Fitting a helical minibinder to S-adenosylmethionine decarboxylase proenzyme

An exposed β-sheet that mixes aromatic and aliphatic side chains with histidines and charged groups poses a chemical problem: a binder must cover the nonpolar surface while compensating polar groups for the water it displaces. The S-adenosylmethionine decarboxylase proenzyme from Thermoplasmatales presented such a site to a 72-residue minibinder.

Target sequence: MEVGVGIHIIADFYGVDSELIATTERMYPIIEGAVEYGRLTKISSDYYQFRPKGASGIVLLAESHLSFHTWPEYGLVTLDIYTCGDPKTADDAFAYLVDKLRPTSISTRKIVRGDMIEEAGENQIEEAALH

Starting binder sequence: GEEEERDEERDRIARDLFAATSSRLTELFYNGEISASRMAQRILEIIREAKRDDSLDVEAFARFLESLLERN

Backbone model:
């Protein structure tokens, strides 16, 4: 079991411009730009173009990943960003995506992995187990 | 045409299945059943499987997704 501190941002973006999210050609620079802006360390990426429109993709990061799915007919993007590095990297990548995708509303959940360890340290569960 | 419409319907179904599988992998990650790196690798595997053929075979893709989830 790998134990570490990480940030997982899960988000659904609504009211996104359908043409913008219809193709991997349009999504590619936005997704890669988010990784660059967040100063995340890219290992590789891969994208899939659905017909007639819609895209899925993942960027593998040294810190974990960024992945997404789009439904142009609903103006919907679902995405997640997981990083074990500086929490600011995930936050910055997320802010970039909000700026470029311009959703009219967002449903988001931010989960701090290792907060169970940090919060467990705050809750003293792991310290007790050491005794 | 008609062939294009069939491909579009299959792709729409595959897209929805992929996204649902991604959500299921996330649940497994939070339940402690897979690591973050395993979750990411699984998502990459799904993309590679979708690209395997020129035309996406939805039934084969669905079986692949079920098998992928059962491995965890």
């Amino acid at each position: 079991m790998e134990v570490g501190v990480g940030i997982h941002i899960i988000a659904d973006f609504y009211g996104v411009d359908s043409e913008l999210i219809a193709t991997t050609e349009r999504m590619y620079p936005i997704i890669e730009g988010a990784v660059e802006y967040g100063r995340l360390t890219k290992i590789s990426s891969d994208y899939y173009q659905f017909r007639p429109k819609g895209a899925s993709g993942i960027v593998l990061l040294a810190e974990s990943h960024l992945s997404f799915h789009t439904w142009p007919e609903y103006g919907l993007v679902t995405l997640d960003i997981y990083t074990c590095g500086d929490p600011k990297t995930a936050d910055d990548a997320f802010a970039y995506l909000v700026d470029k995708l311009r959703p009219t509303s967002i449903s988001t959940r931010k989960i701090v992995r290792g907060d169970m360890i940090e919060e467990a340290g705050e809750n003293q569960i792991e310290e007790a187990a050491l005794h | 045409g008609e062939e294009e419409e069939r491909d579009e319907e299959r792709d729409r179904i595959a897209r929805d299945l992929f996204a649902a599988t991604s959500s299921r992998l996330t649940e497994l990650f939070y339940n402690g059943e897979i690591s973050a790196s395993r979750m990411a690798q699984r998502i990459l595997e799904i993309i590679r499987e979708a690209k395997r053929d020129d035309s996406l075979d939805v039934e084969a893709f669905a079986r692949f997704l079920e098998s992928l989830l059962e491995r965890n």

Each design introduced mutations into the parent, the best binder so far, and was compared with it. All structures and effects were computed, not measured experimentally.

1. The first design combined Y30R and Q41E. In the binder's first helix, Tyr30 had hydrogen-bonded to target His8 and lain against Ile10 and Ile111; Gln41, in its second helix, had no stable contact. The pair merited attention because it improved predicted binding, and this design became the parent. Arg30 kept contact with target Ile111 but approached the like-charged Arg109, while binder Thr26 gained a hydrogen bond to target Asp80. The benefit may therefore have been indirect.

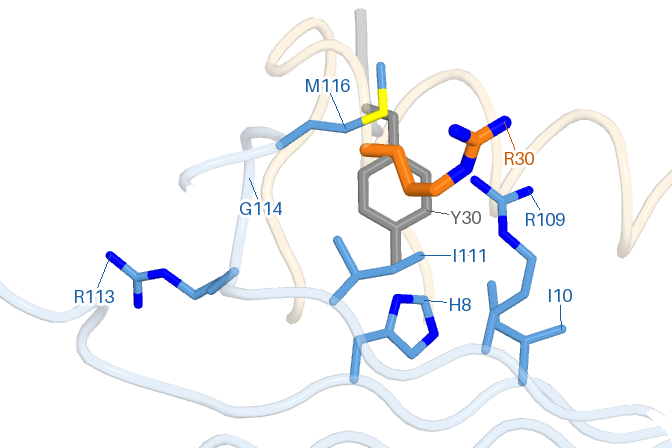
Y30R is shown with target His8, Ile10, Arg109 and Ile111, the old side chain in gray, the new in orange and target residues in blue. Throughout, dashed lines are the polar contacts of just the one model drawn; a bond that most other predictions lack is treated as absent in the text.

2. D7R and R15Q replaced residues salt-bridged to target Arg51 and Glu73, respectively, while A40G and S55D altered marginal contacts. The set was best regarded as a downgrade to predicted binding and was dropped. Binder Asp55 and Arg12 formed substitute bridges, but Arg7 faced a like charge and Asp16 lost its hydrogen bond to target Trp71. The substitutes apparently did not repay the losses.

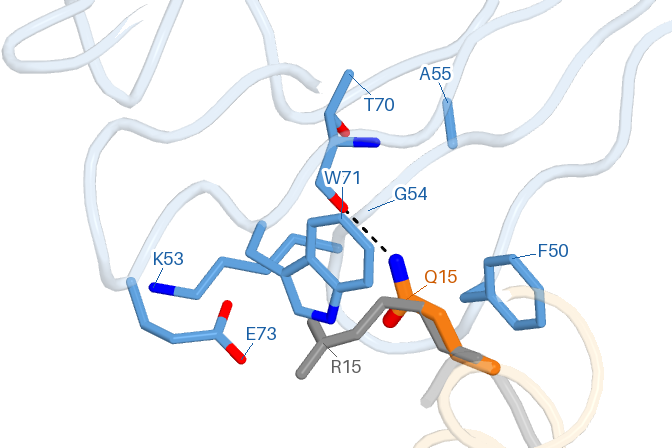
R15Q is shown with target Phe50, Thr70, Trp71 and Glu73.

3. D7A, A14W, F29L and K51I came next. Binder Asp7 and Lys51 had paired with target Arg51 and Asp46, Ala14 had grazed target Phe50, and Phe29 had rested on target His8, Tyr82 and Arg113. Predicted affinity was flagged as sharply down, and the parent stood. The variant could not be placed reliably, so its contacts offered no explanation.

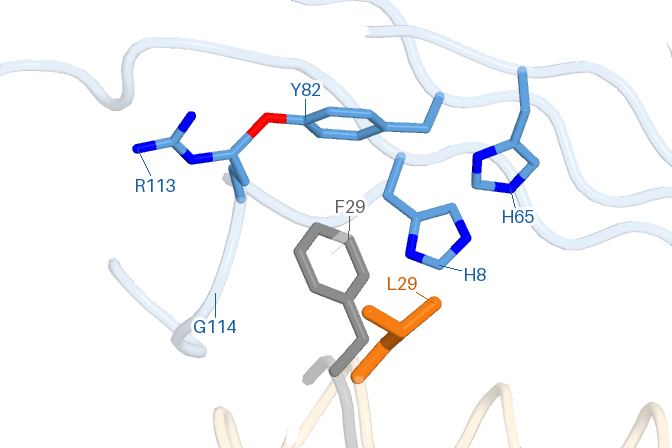
F29L is overlaid on the parent's pose, near target His8, Tyr82 and Arg113.

4. F29A removed the same ring from target His8, Tyr82 and Arg113, alongside A40G, D54P and S55D at positions with little or no contact. With these mutations, affinity was expected to stay about the same, and the parent was kept. Ala29 only grazed target Arg113, but the second helix gained contacts with target Asp46, Ile58 and His65, possibly offsetting the loss.

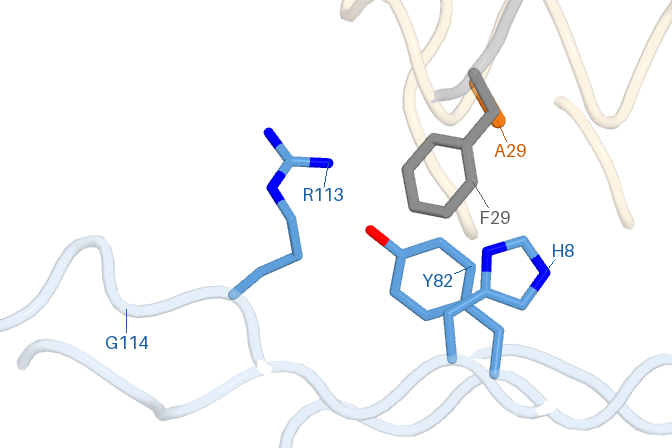
F29A is shown with target His8, Tyr82 and Arg113.

5. T26N accompanied F29A, replacing a threonine that had touched target Ile10 and hydrogen-bonded to Asp80. Bearing both mutations, the binder was predicted to bind less strongly, and the design was set aside. Neither new residue made much contact in this model, and binder Met39 no longer rested on target His65, suggesting a locally looser fit.

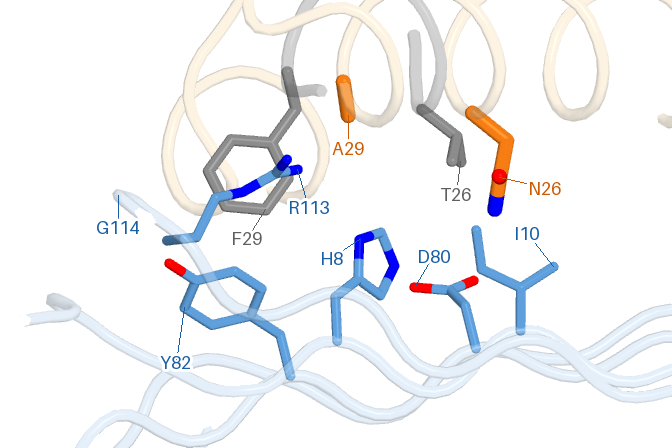
T26N and F29A appear beside target His8, Ile10, Asp80 and Tyr82.

6. D7R, T26N, M39A and S55D were combined. Binder Asp7 had paired with target Arg51, which Ser55 only brushed; binder Thr26 and Met39 had engaged target Asp80 and His65. The combination deserved a look, since it improved modelled binding, and all four mutations were carried forward. Asn26 now hydrogen-bonded to target His65, Ser67 and Asp80, a polar cluster suited to an amide that both donates and accepts. Asp55 bridged to target Arg51, perhaps balancing repulsion from binder Arg7. No single mutation could be credited.

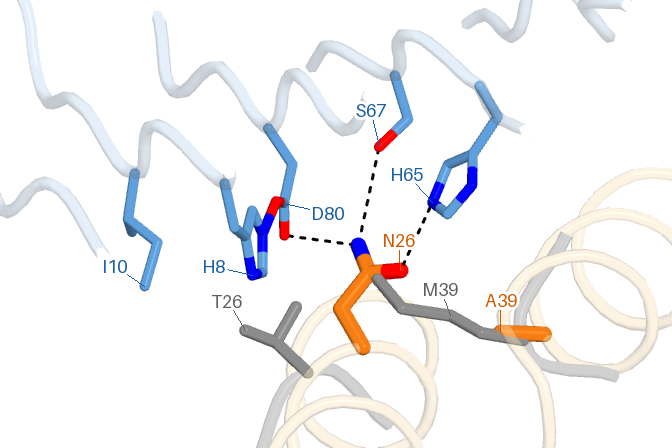
T26N and M39A appear beside target His65, Ser67 and Asp80.

7. R15W and D16Q replaced partners of target Glu73 and Trp71, while A50W and K51H replaced residues lying on target Tyr48, the lysine also bridging to Asp46. This amounted to a large predicted downgrade and was not adopted. No dependable pose emerged, leaving crowding and lost charge pairs as conjectures.

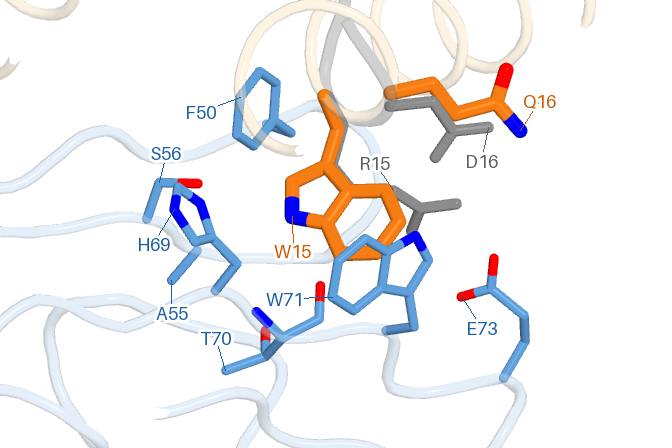
R15W and D16Q are overlaid on the parent's pose, near target Phe50, Trp71 and Glu73.

8. D11E, D16P, N26T and D54P all altered hydrogen-bonding residues: binder Asp11 and the Asp54 backbone had engaged target Arg51, Asp16 target Trp71, and Asn26 the polar cluster. The calculation flagged affinity as down, so the parent remained. Glu11 kept its salt bridge and reached target Tyr48, but Pro16 and Thr26 made no hydrogen bonds to the target. Those losses, or proline's strain on the helix, may have been responsible.

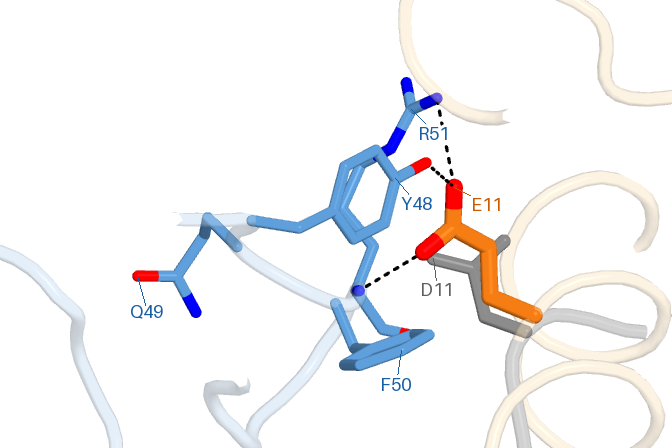
D11E is shown with target Tyr48, Phe50 and Arg51.

9. D11Y replaced an aspartate that held both the backbone and the charge of target Arg51, and A19L enlarged a residue facing target His69 and Trp71. With this pair, affinity was expected to fall steeply, and the design was discarded. Both new residues touched the target, but Tyr11 made neither polar interaction, and binder Asp55 lost its bridge. Added bulk seemed a poor exchange for charge pairing.

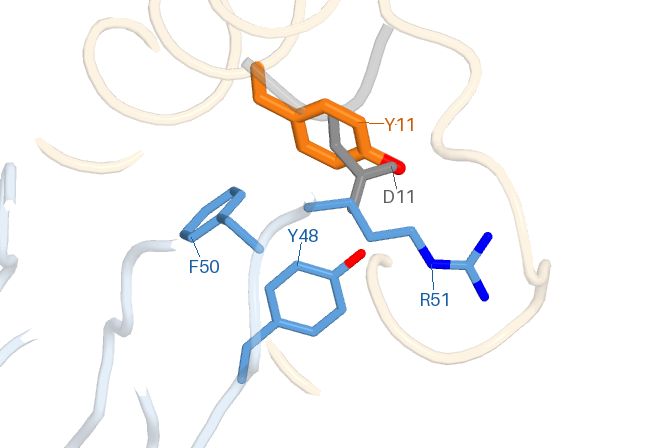
D11Y is shown with target Tyr48, Phe50 and Arg51.

10. F18L and S22E changed residues that respectively lay against and hydrogen-bonded to target His69; R38Q changed one without stable contact, and D54P one whose backbone bonded to target Arg51. So mutated, the binder was predicted to bind less strongly and was not retained. Leu18 lacked the phenylalanine's contact with target Phe50. Glu22 added a hydrogen bond to target Ser67 but approached Asp80, where repulsion plausibly outweighed the gain.

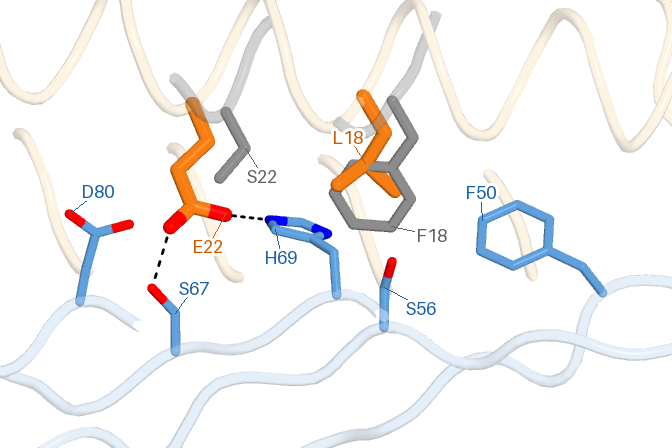
F18L and S22E appear beside target Phe50, Ser67, His69 and Asp80.

11. R15F and D55E altered the residues bridging to target Glu73 and Arg51, while L44V and A50L altered those resting on target Ile58 and Tyr48. The set was worth examining because it impaired predicted binding, leaving the parent in place. Nonpolar contacts broadened, but both bridges and the hydrogen bond from binder Asp16 disappeared, which probably cost more.

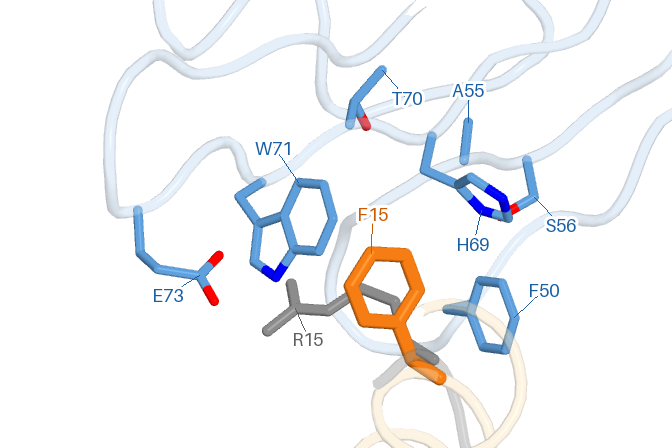
R15F is shown with target Phe50, His69, Trp71 and Glu73.

12. A14L and R15I changed neighbours of target Phe50, F29Y a ring on target His8 and Tyr82, and L44K a leucine on target Ile58. Together they were best read as a large downgrade in computed binding, and none was kept. Leu14 and Ile15 both touched target Phe50, but the isoleucine could not pair with Glu73, and binder Lys44 scarcely met the sheet. Either loss could have contributed.

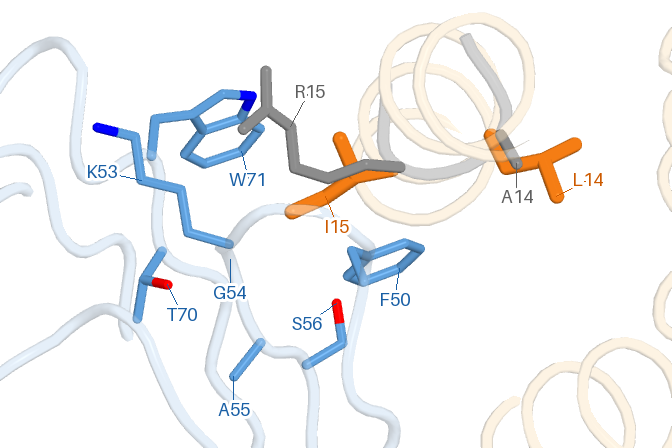
R15I and A14L appear beside target Phe50, Gly54 and Trp71.

13. D11Y was joined by R30L, A39H and L56V. Binder Asp11 and Arg30 had formed salt bridges with target Arg51 and Asp80, Ala39 had grazed target His65, and Leu56 had touched target Tyr48. Predicted affinity registered as down, and the parent was unchanged. His39 hydrogen-bonded to target His65 as binder Asn26 lost that bond. Both bridges and the Leu56 contact also vanished, which likely contributed.

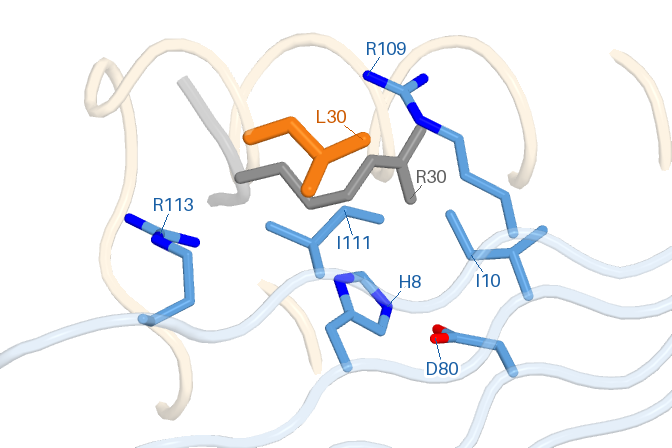
R30L is shown with target His8, Ile10, Asp80 and Ile111.

14. E8I replaced a residue lying along target Arg51 and Pro52, and R15M replaced the partner of target Glu73. Given these mutations, affinity was expected to decrease greatly, and neither was adopted. Met15 still covered target Phe50 and Trp71 but carried no charge, and binder Asp11 lost its salt bridge. A new bridge from binder Arg12 to target Glu73 apparently did not compensate.

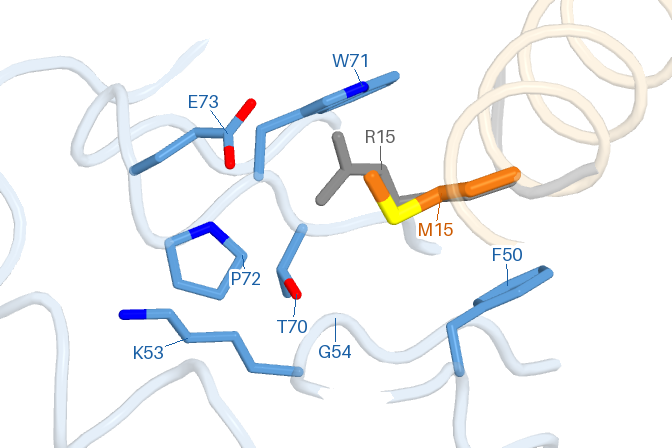
R15M is shown with target Phe50, Trp71 and Glu73.

15. F29A trimmed the ring on target His8 and Tyr82, while A50L enlarged an alanine on target Tyr48. Bearing this pair, the binder was predicted to bind more strongly and became the parent. Leu50 spanned target Tyr48 and Phe50, the Ala29 backbone hydrogen-bonded to target Tyr82, and binder Asp54 replaced Asp55 in bridging to target Arg51. Better coverage of the aromatic rings may have helped, although each mutation had also appeared in a weaker design.

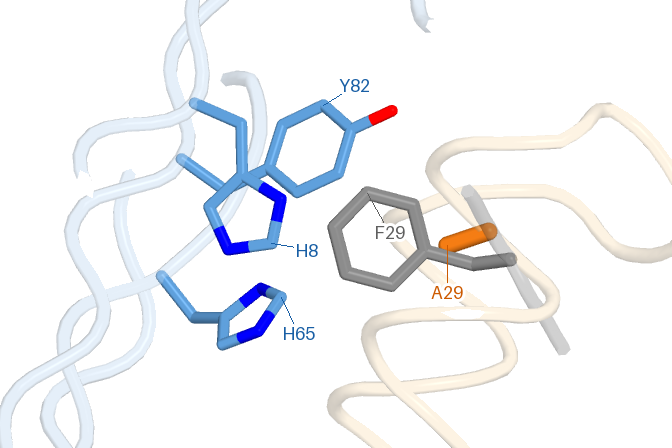
F29A is shown with target His8, His65 and Tyr82.

16. D11E lengthened a partner of target Arg51, F18M and S22I replaced residues on target His69, and A39Y enlarged one without stable contact. The set was notable for greatly impairing predicted binding and was rejected. Tyr39 reached target His8 and Asp80, but Glu11 formed no salt bridge, and hydrogen bonds from binder positions 16, 22 and 26 were lost. This erosion of polar contacts was a likely cause.

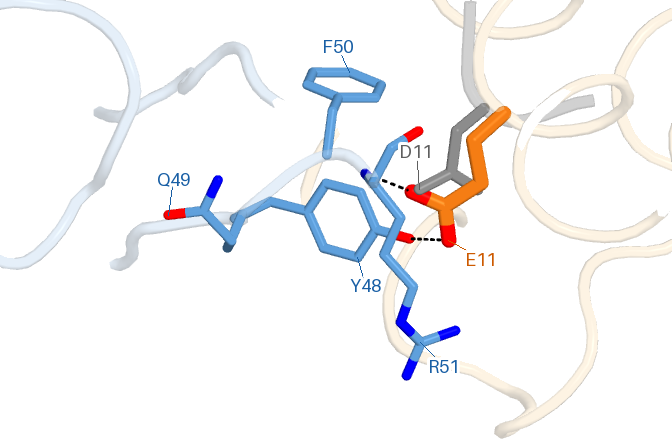
D11E is shown with target Tyr48, Gln49, Phe50 and Arg51.

Design 15 was the best overall, carrying D7R, T26N, F29A, Y30R, M39A, Q41E, A50L and S55D. Its interface was confidently modelled, and its predicted binding far exceeded that of the starting binder.

Final binder sequence: GEEEERREERDRIARDLFAATSSRLNELARNGEISASRAAERILEIIRELKRDDDLDVEAFARFLESLLERN

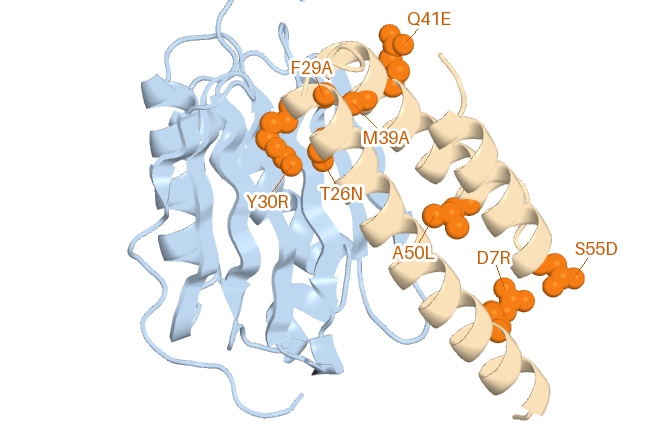
The final complex is shown with the target in pale blue, the binder in pale orange and side chains differing from the start as orange spheres.

The predictions favored a binder that combined coverage of the sheet with specific polar partners. In the first helix, this meant Asp11 against target Arg51, and Arg15 lying across target Phe50 and Trp71 to reach Glu73. Every design replacing either fared worse, although always alongside other mutations. Binder Asp16, Ser22 and Asn26 supplied hydrogen bonds to target Trp71, His69 and His65, respectively, while the binder's aromatic Phe18 and small Ala19 covered target His69.

In the second helix, the models favored aliphatic side chains at positions 43, 44, 47 and 50, over the region of target Ile58 and Tyr48, with Lys51 paired to target Asp46. An acidic residue in the following loop complemented target Arg51. Positions 7, 29 and 39 tolerated change, depending on accompanying mutations. The predictions argued against trading the salt bridges at positions 11 and 15 for hydrophobic bulk and, more tentatively, against proline at 16, an acid at 22 or a charge at 44.